# Reading a nanobody interface on an MSS4-like protein

The target is a putative MSS4-like guanine nucleotide exchange factor from Penaeus, possibly a single domain of it, and the binder is a nanobody (VHH) of 123 residues.

Target sequence: MADTNCLVREGQNSCVVKCIHCESRVLSPQSATFLSQSHALPTPTQPKDQPSPNTEDLGEWWVVDDMFTFDNIGFSHTVGSTKYLVCADCERGPVGWHDNTTKKSYVALARVKHT

Starting nanobody sequence: QVKLEESGGGSVQAGGSLRLSCAASGHTSSRYEMGWFRQVPGKEREGVARIKSSDGSTWYADSVRDRFTISQDNAKNTVYLQMNSLKLEDTAIYYCTLKPIYDGDIIILKRVWGQGTQVTVSS

In silico complex, binder last:
């Protein structure tokens, strides 16, 4: 994992955020706010016949207040009060989550590429 | 399929002006943003100007503020970039972009790019 101090400048992303798999541009520099907070996110690979998704606790996020801030992103169907973020081009993810109550989106640093 | 057609590029001396146009076709969203990025070979594309369809609000990069003006004709799905007081540093390939939002239970936001038009500023 890249050193978070190198990725954050004045509380914002210093680099372009891209899909790990297809290089689709997700966020431009200085467009999202860094947040350190534990939150569970479903793993990219899910067992087929499980009653609930496997999740992973992730602790570092790019917070996005306005969906027009994204260059490319997909929002899943709603699950409870949440939508999940996926790559708009290759559809892989989840790379983050969206809170339908606050309208904020959270992109996991561990699920994206920084360049 | 969404398509973007740029026009108006070319060569001009420093201090001169150019006007770029971009017509969008094939999209159905009432909520979208159009704009311009530029790219110097070997560097990442950088944003230049953007305008939202809904309220006409604009954004400009600091390097072009007060020299470039973006405007739109929503009836024609067309945006214009008036570039005044051009500098050598403005030389780049300029790409029109469109970012439609398709609202529903599943939401897709995906930037569409034009083929690019060369702007060359000479001394």
């Amino acid at each position: 994992m890249a050193d978070t101090n190198c990725l954050v400048r004045e509380g914002q992303n210093s680099c372009v955020v891209k899909c790990i798999h297809c290089e689709s541009r997700v966020l431009s520099p200085q467009s999202a706010t860094f947040l350190s907070q534990s939150h569970a996110l479903p793993t990219p690979t899910q067992p087929k016949d499980q009653p609930s998704p496997n999740t992973e606790d992730l602790g570092e996020w790019w917070v996005v207040d306005d969906m027009f801030t994204f260059d490319n992103i997909g929002f899943s169907h709603t699950v409870g009060s949440t939508k999940y973020l996926v790559c708009a081009d290759c559809e892989r993810g989840p790379v983050g989550w969206h809170d339908n109550t606050t309208k904020k989106s959270y992109v996991a640093l561990a699920r994206v590429k920084h360049t | 399929q969404v398509k973007l057609e740029e026009s108006g590029g070319g060569s001009v001396q420093a201090g001169g002006s150019l006007r770029l146009s971009c017509a969008a076709s094939g999209h159905t969203s009432s909520r979208y943003e159009m704009g311009w990025f530029r790219q110097v070979p070997g560097k990442e594309r950088e944003g230049v100007a953007r305008i939202k369809s809904s309220d006409g609000s604009t954004w400009y990069a600091d390097s072009v503020r007060d020299r470039f003006t973006i405007s739109q004709d929503n009836a024609k799905n067309t945006v214009y970039l008036q570039m005044n007081s051009l500098k050598l540093e403005d030389t780049a390939i300029y790409y029109c972009t469109l970012k439609p939002i398709y609202d529903g239970d599943i939401i897709i936001l995906k930037r569409v790019w034009g083929q690019g038009t060369q702007v060359t500023v000479s001394s």

Residues are numbered sequentially along each chain, not by an antibody scheme. Every structure and every verdict on binding here is computed rather than measured.

The site on the target includes helical Met67 and Phe68, strand residues Asn72 to Phe75, and loop residues such as Asp66, Phe70, Asp71 and Asp89. It thus offers hydrophobic side chains and a strand edge, bordered by negative charge.

The nanobody engages it mainly through CDR3, whose Ile107, Leu109 and Arg111 form backbone hydrogen bonds with target Phe75, Ile73 and Asp71, respectively. In CDR2, Lys52 makes a salt bridge with target Asp66.

Mutations are always in the binder. Each mutant is built from and compared with the reference, the best design so far, which is initially the starting nanobody.

## 1. G104P and R111H

With G104P and R111H in CDR3, predicted binding is much weaker. In the reference, binder Gly104 grazes target Lys83, while Arg111 forms a salt bridge with target Asp71 and hydrogen bonds through the backbone to Asp71 and Asn72. The mutant has no reliably modelled pose. Proline could forbid a turn that glycine allows, and histidine is shorter than arginine and mostly neutral, but the two effects cannot be separated.

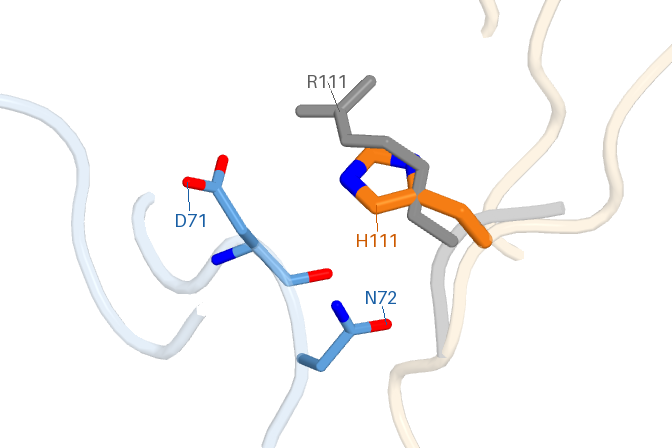
R111H beside target Asp71 and Asn72, with the old side chain in gray, the new one in orange and target residues in blue. Only one of the repeated predictions is pictured each time, with dashes for its possible hydrogen bonds; a bond that most other predictions lack is treated as absent in the text.

## 2. P100A

The CDR3 mutation P100A gives stronger predicted binding. Neither proline nor alanine keeps a steady contact with the target, but binder Leu109 now also rests against target Phe68. Removing the proline ring may let the loop settle better, an indirect effect. P100A is carried forward in the new reference.

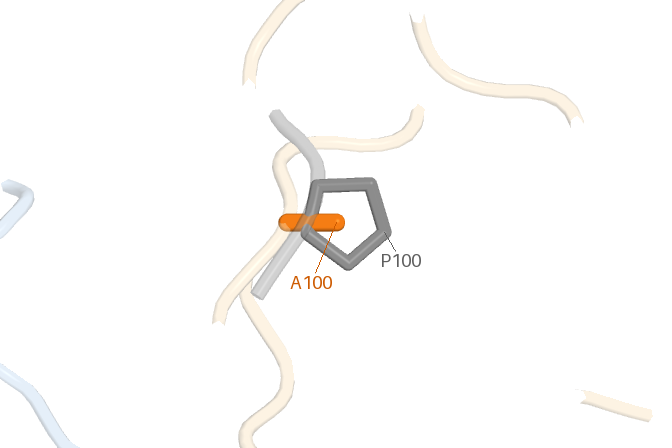
P100A, with no target residue close enough to be drawn.

## 3. I101E and R111Y

Combining I101E and R111Y in CDR3 leaves predicted binding about the same. Binder Ile101 lies against target Met67 and Phe68, whereas glutamate reaches only Met67. Tyr111 gives up the salt bridge and backbone pairing with target Asp71, but packs against that residue and hydrogen bonds to it. This suggests that a neutral hydrogen-bond donor can stand in for arginine. The reference is unchanged.

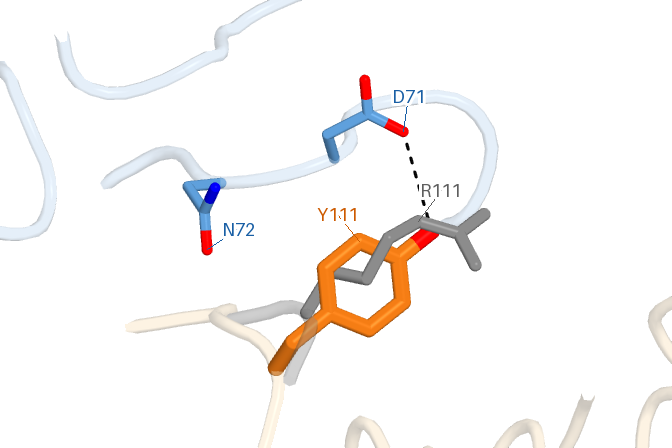
R111Y beside target Asp71 and Asn72.

## 4. E33F

Predicted binding is weaker with E33F in CDR1. Both glutamate and phenylalanine contact target Phe68, and the mutant adds a contact from binder Phe37 to that ring and a salt bridge from Arg50 to target Asp66. However, binder Ile101 loses target Met67 and Phe68, and Ile107 loses its packing against Phe75. The bulky new ring may gain contacts at the expense of CDR3. It is not kept.

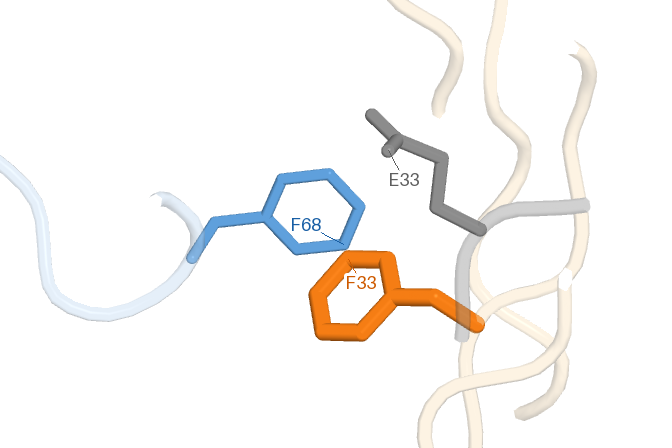
E33F next to target Phe68.

## 5. D105R and I106V

The CDR3 pair D105R and I106V makes no real difference to predicted binding. Binder residue 105 only brushes target His77, whichever charge it carries. Ile106 rests on target Ser76, and the shorter valine only skims Phe75 and Ser76. Tolerance of a charge reversal suggests that this part of the loop is peripheral. The reference stays.

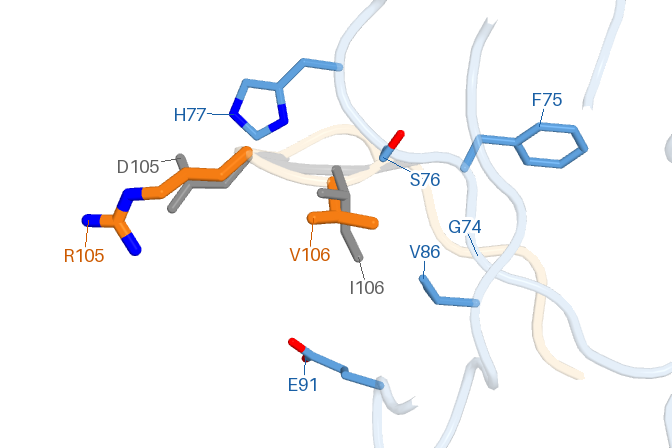
I106V and D105R near target Phe75, Ser76 and His77.

## 6. I106G and L109D

I106G and L109D, both in CDR3, make predicted binding much weaker. In the reference, binder Ile106 touches target Ser76, and Leu109 sits among target Met67, Phe68 and Phe70. No trustworthy pose emerges for the mutant, and it is discarded. Burying a carboxylate in that hydrophobic cluster is the likelier problem, although glycine may also loosen the loop.

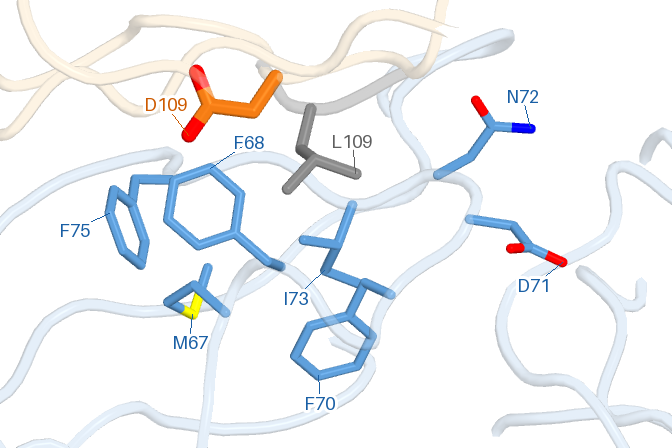
L109D among target Met67, Phe68, Phe70 and Ile73.

## 7. I101R and I108T

Predicted binding becomes stronger with I101R and I108T in CDR3. Binder Arg101 meets target Met67 and Phe68 more lightly than isoleucine does, and Thr108 trades packing on target Ala88 for glancing contact with Ile73 and Gly74. Framework Glu44 gains contacts with target Val16 and Thr115, while binder Lys110 loses its salt bridge to target Asp89.

These contacts do not clearly explain the gain. Polar side chains may suit partly exposed positions, and arginine may complement the acidic surroundings. Both mutations enter the reference, with the credit undivided.

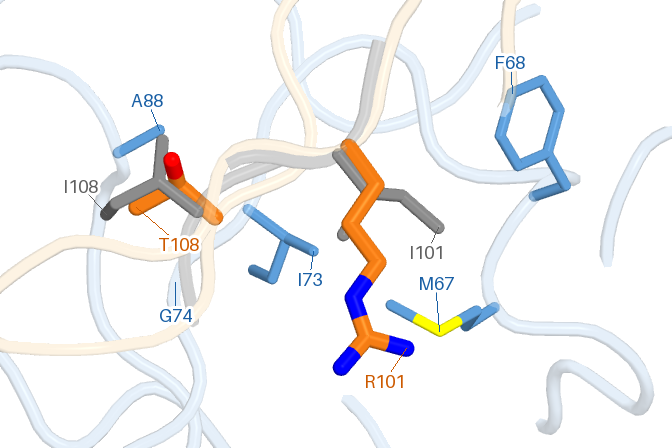
I101R and I108T with target Met67, Phe68, Ile73, Gly74 and Ala88.

## 8. E33Q and I107G

For E33Q in CDR1 with I107G in CDR3, predicted binding is much weaker. Binder Gln33 touches target Phe68, where glutamate has no steady contact in this reference. Ile107 both packs against target Phe75 and pairs with its backbone, but glycine is left with only a faint contact. Isoleucine favors an extended strand and glycine is flexible, so I107G is the more plausible cause, though it is not isolated. Neither mutation is retained.

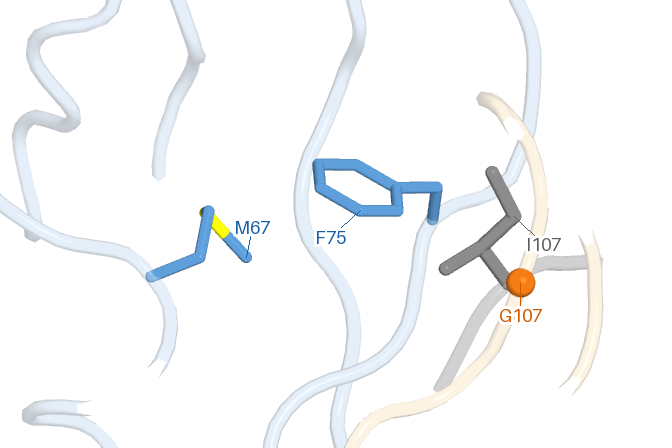
I107G beside target Met67 and Phe75.

## 9. L109S

On its own, L109S in CDR3 leads to much weaker predicted binding. Binder Ser109 keeps the backbone pairing with target Ile73 and adds a hydrogen bond to the backbone of Phe70, but leucine's packing against Met67, Phe68 and Phe70 disappears. Nearby, binder Lys99 and Arg111 lose hydrogen bonds to target Phe70 and Asn72. A new polar bond apparently cannot replace hydrophobic burial here, which fits the earlier result with aspartate. Leucine remains in the reference.

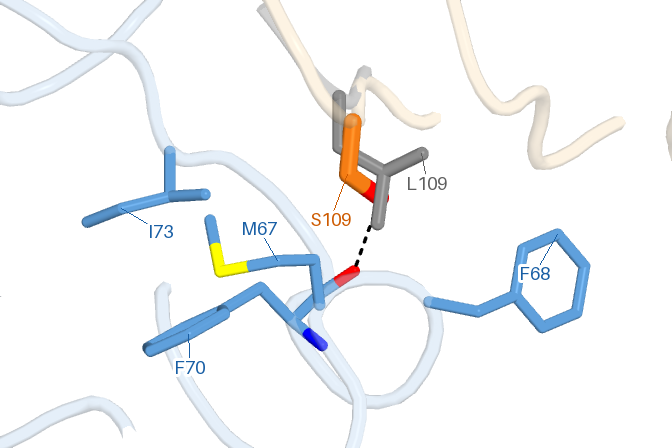
L109S with target Met67, Phe68, Phe70 and Ile73.

## 10. I106L

Predicted binding is essentially unchanged by I106L in CDR3. Binder Ile106 now only skims target Gly74 to Ser76 and Val86, and leucine settles against Ser76. As with valine, the exact shape of the aliphatic side chain seems to matter little. The mutation is not adopted.

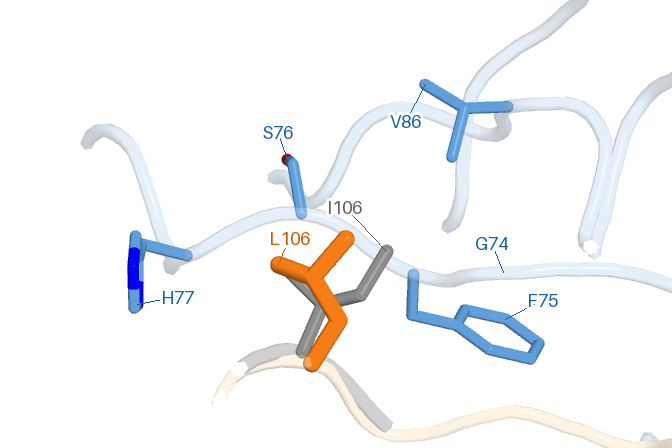
I106L near target Gly74, Phe75, Ser76 and Val86.

## 11. R31K and K99L

R31K in CDR1 and K99L in CDR3 together yield much weaker predicted binding. Binder Arg31 lies against target Phe68, a contact that lysine does not hold. Leu99 still touches Phe68, but lacks lysine's hydrogen bonds to the backbone of target Phe68 and Phe70 and its contact with Asp71. Framework Glu44 also loses its salt bridge to target Lys18. With so many changes, no single loss can be blamed. The reference stands.

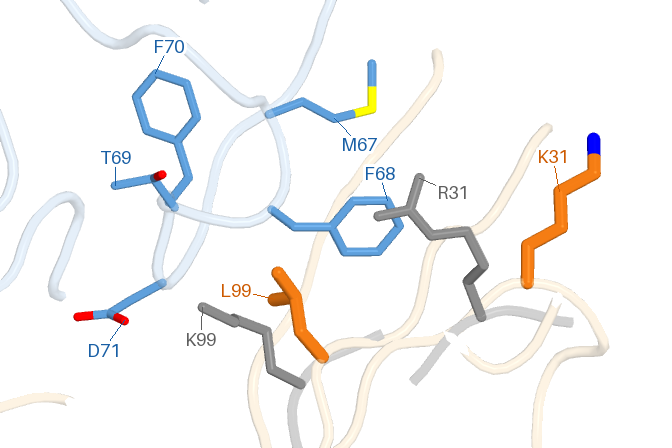
K99L and R31K near target Phe68, Phe70 and Asp71.

## 12. K110R

With K110R in CDR3, predicted binding holds roughly level. Binder Lys110 rests on target Ala88. Arginine keeps that contact, hydrogen bonds to the Ala88 backbone and forms a salt bridge with Asp89. Such polar bonds may bring little net gain because they compete with water. Lysine is kept.

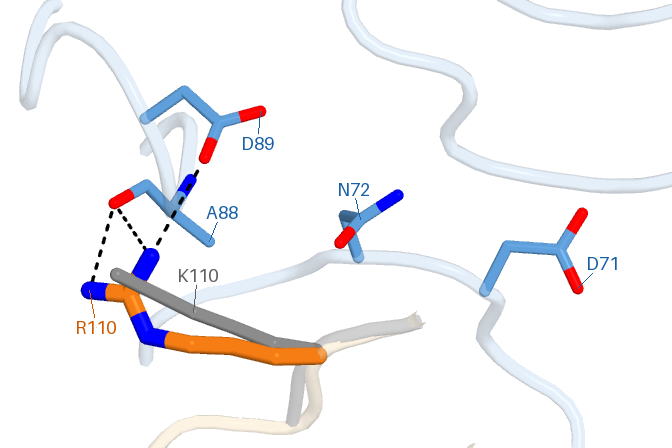
K110R beside target Ala88 and Asp89.

## 13. Y32F and I106L

Pairing Y32F in CDR1 with I106L in CDR3 has little effect on predicted binding. Binder Tyr32 has no steady target contact, and phenylalanine just brushes target Phe68. Leu106, like isoleucine, lightly touches target Phe75, Ser76 and Val86. Both substitutions are conservative and appear to lie at the margin. Neither is carried forward.

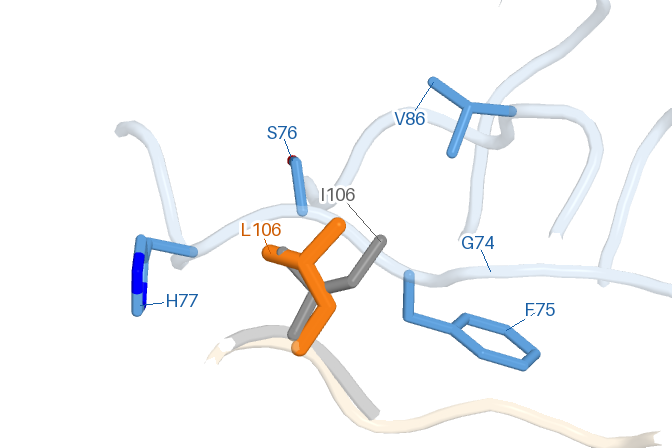
I106L near target Phe75, Ser76 and Val86.

## 14. R31Q and D105E

Predicted binding stays about where it was with R31Q in CDR1 and D105E in CDR3. Binder Gln31 preserves arginine's contact with target Phe68, and Glu105, like aspartate, only grazes target His77. Position 31 therefore does not seem to need a positive charge. The reference does not change.

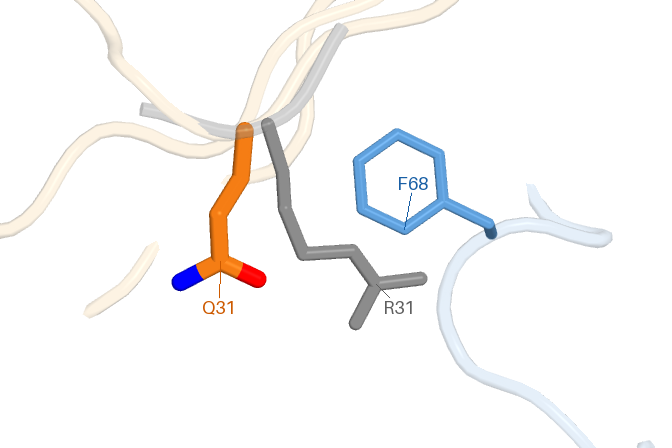
R31Q next to target Phe68.

## 15. K99V and L109V

The CDR3 mutations K99V and L109V produce stronger predicted binding. Binder Val99 keeps contact with target Phe68 without lysine's hydrogen bonds. Val109 retains target Met67 and the backbone pairing with Ile73, and exchanges Phe68 and Phe70 for packing on Ile73. The gain comes even though binder Glu33 now lies near the like charge of target Asp66 and Glu44 loses its salt bridge to target Lys18.

Valine is compact, hydrophobic and strand-favoring, so the pair may fit this surface more neatly, but neither is tested alone. The leucine mutant at 99 loses the same hydrogen bonds, so their loss alone is unlikely to explain its result. Both valines join the reference.

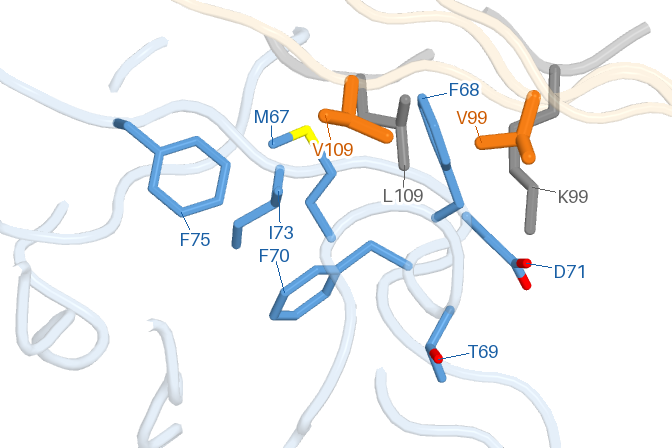
L109V and K99V with target Met67, Phe68, Phe70 and Ile73.

## 16. V99G

Predicted binding is much weaker after V99G in CDR3. Binder Val99 packs against target Phe68, which glycine hardly reaches, and the pose shifts. Binder Lys52 loses its salt bridge with target Asp66 as Arg50 gains one, and Arg101 leaves target Met67. A side chain at 99 probably helps seat the loop, through packing, backbone stiffness or both. Valine stays.

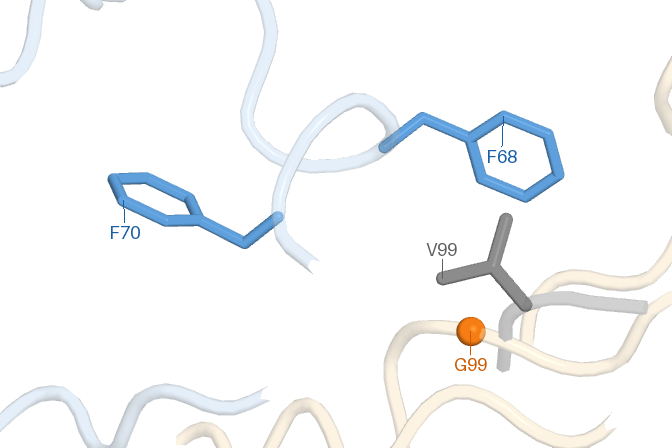
V99G beside target Phe68 and Phe70.

## 17. Y32K and R111I

Y32K in CDR1 with R111I in CDR3 results in much weaker predicted binding. Binder Lys32 loses tyrosine's light touch on target Phe68. Arg111 holds target Asp71 by a salt bridge and backbone pairing, whereas Ile111, in a different pose, contacts Met67, Ile73 and Phe75 and pairs with the Ile73 backbone.

That pairing belongs to Val109 in the reference, which suggests that the strand has slipped out of register. Unlike tyrosine, isoleucine has no side-chain donor for Asp71, although Y32K may also contribute. The mutant is set aside.

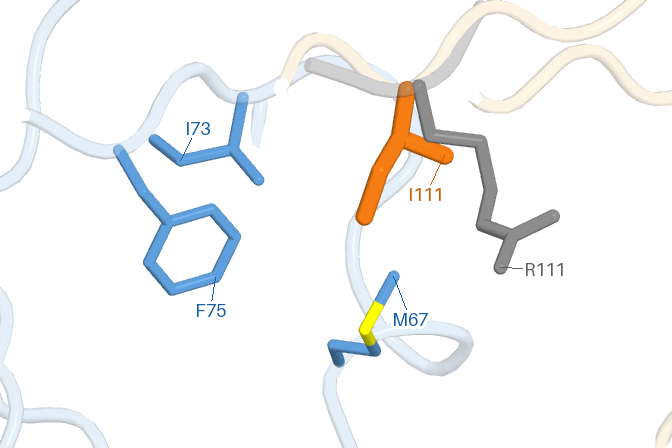
R111I with target Met67, Ile73 and Phe75, the old binder laid onto the new pose.

## The resulting design

The best design overall is mutant 15, carrying K99V, P100A, I101R, I108T and L109V. Its interface is confidently modelled, and its predicted binding is much stronger than that of the starting nanobody.

Final sequence: QVKLEESGGGSVQAGGSLRLSCAASGHTSSRYEMGWFRQVPGKEREGVARIKSSDGSTWYADSVRDRFTISQDNAKNTVYLQMNSLKLEDTAIYYCTLVARYDGDIITVKRVWGQGTQVTVSS

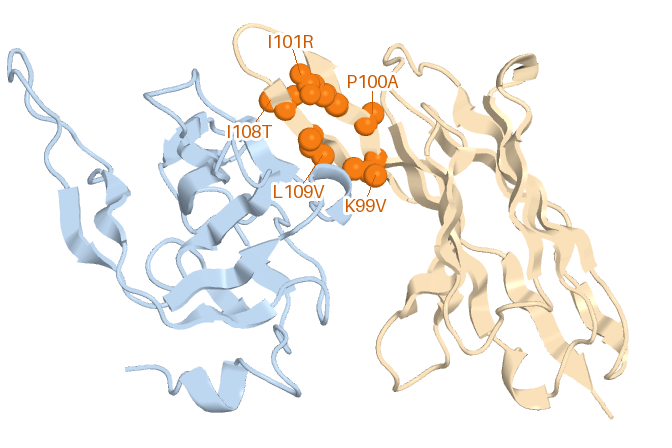
The final complex, with the target in pale blue, the binder in pale orange and side chains that differ from the start as orange spheres.

## What this target wants from a binder

The predictions favor a CDR3 strand that pairs with target Phe75, Ile73 and Asp71 through binder positions 107, 109 and 111. They favor isoleucine at 107, a hydrophobic leucine or valine at 109, and a side chain at 111 that can bond with Asp71, either arginine or tyrosine. Position 99 needs a side chain against target Phe68, and does best as valine when 109 is also valine.

Around this core, alanine is preferred to proline at 100, and Arg101 with Thr108 to the original isoleucines. Binder Lys52 and Lys110 meet target Asp66 and Asp89, while position 105 tolerates either charge and 106 accepts several aliphatic residues.

The clearest things to avoid are a small polar residue at 109, glycine at 99 and a bulky ring at 33. On evidence from paired mutations only, the predictions also disfavor aspartate at 109, glycine at 107, proline at 104 with histidine at 111, leucine at 99 with lysine at 31, and isoleucine at 111.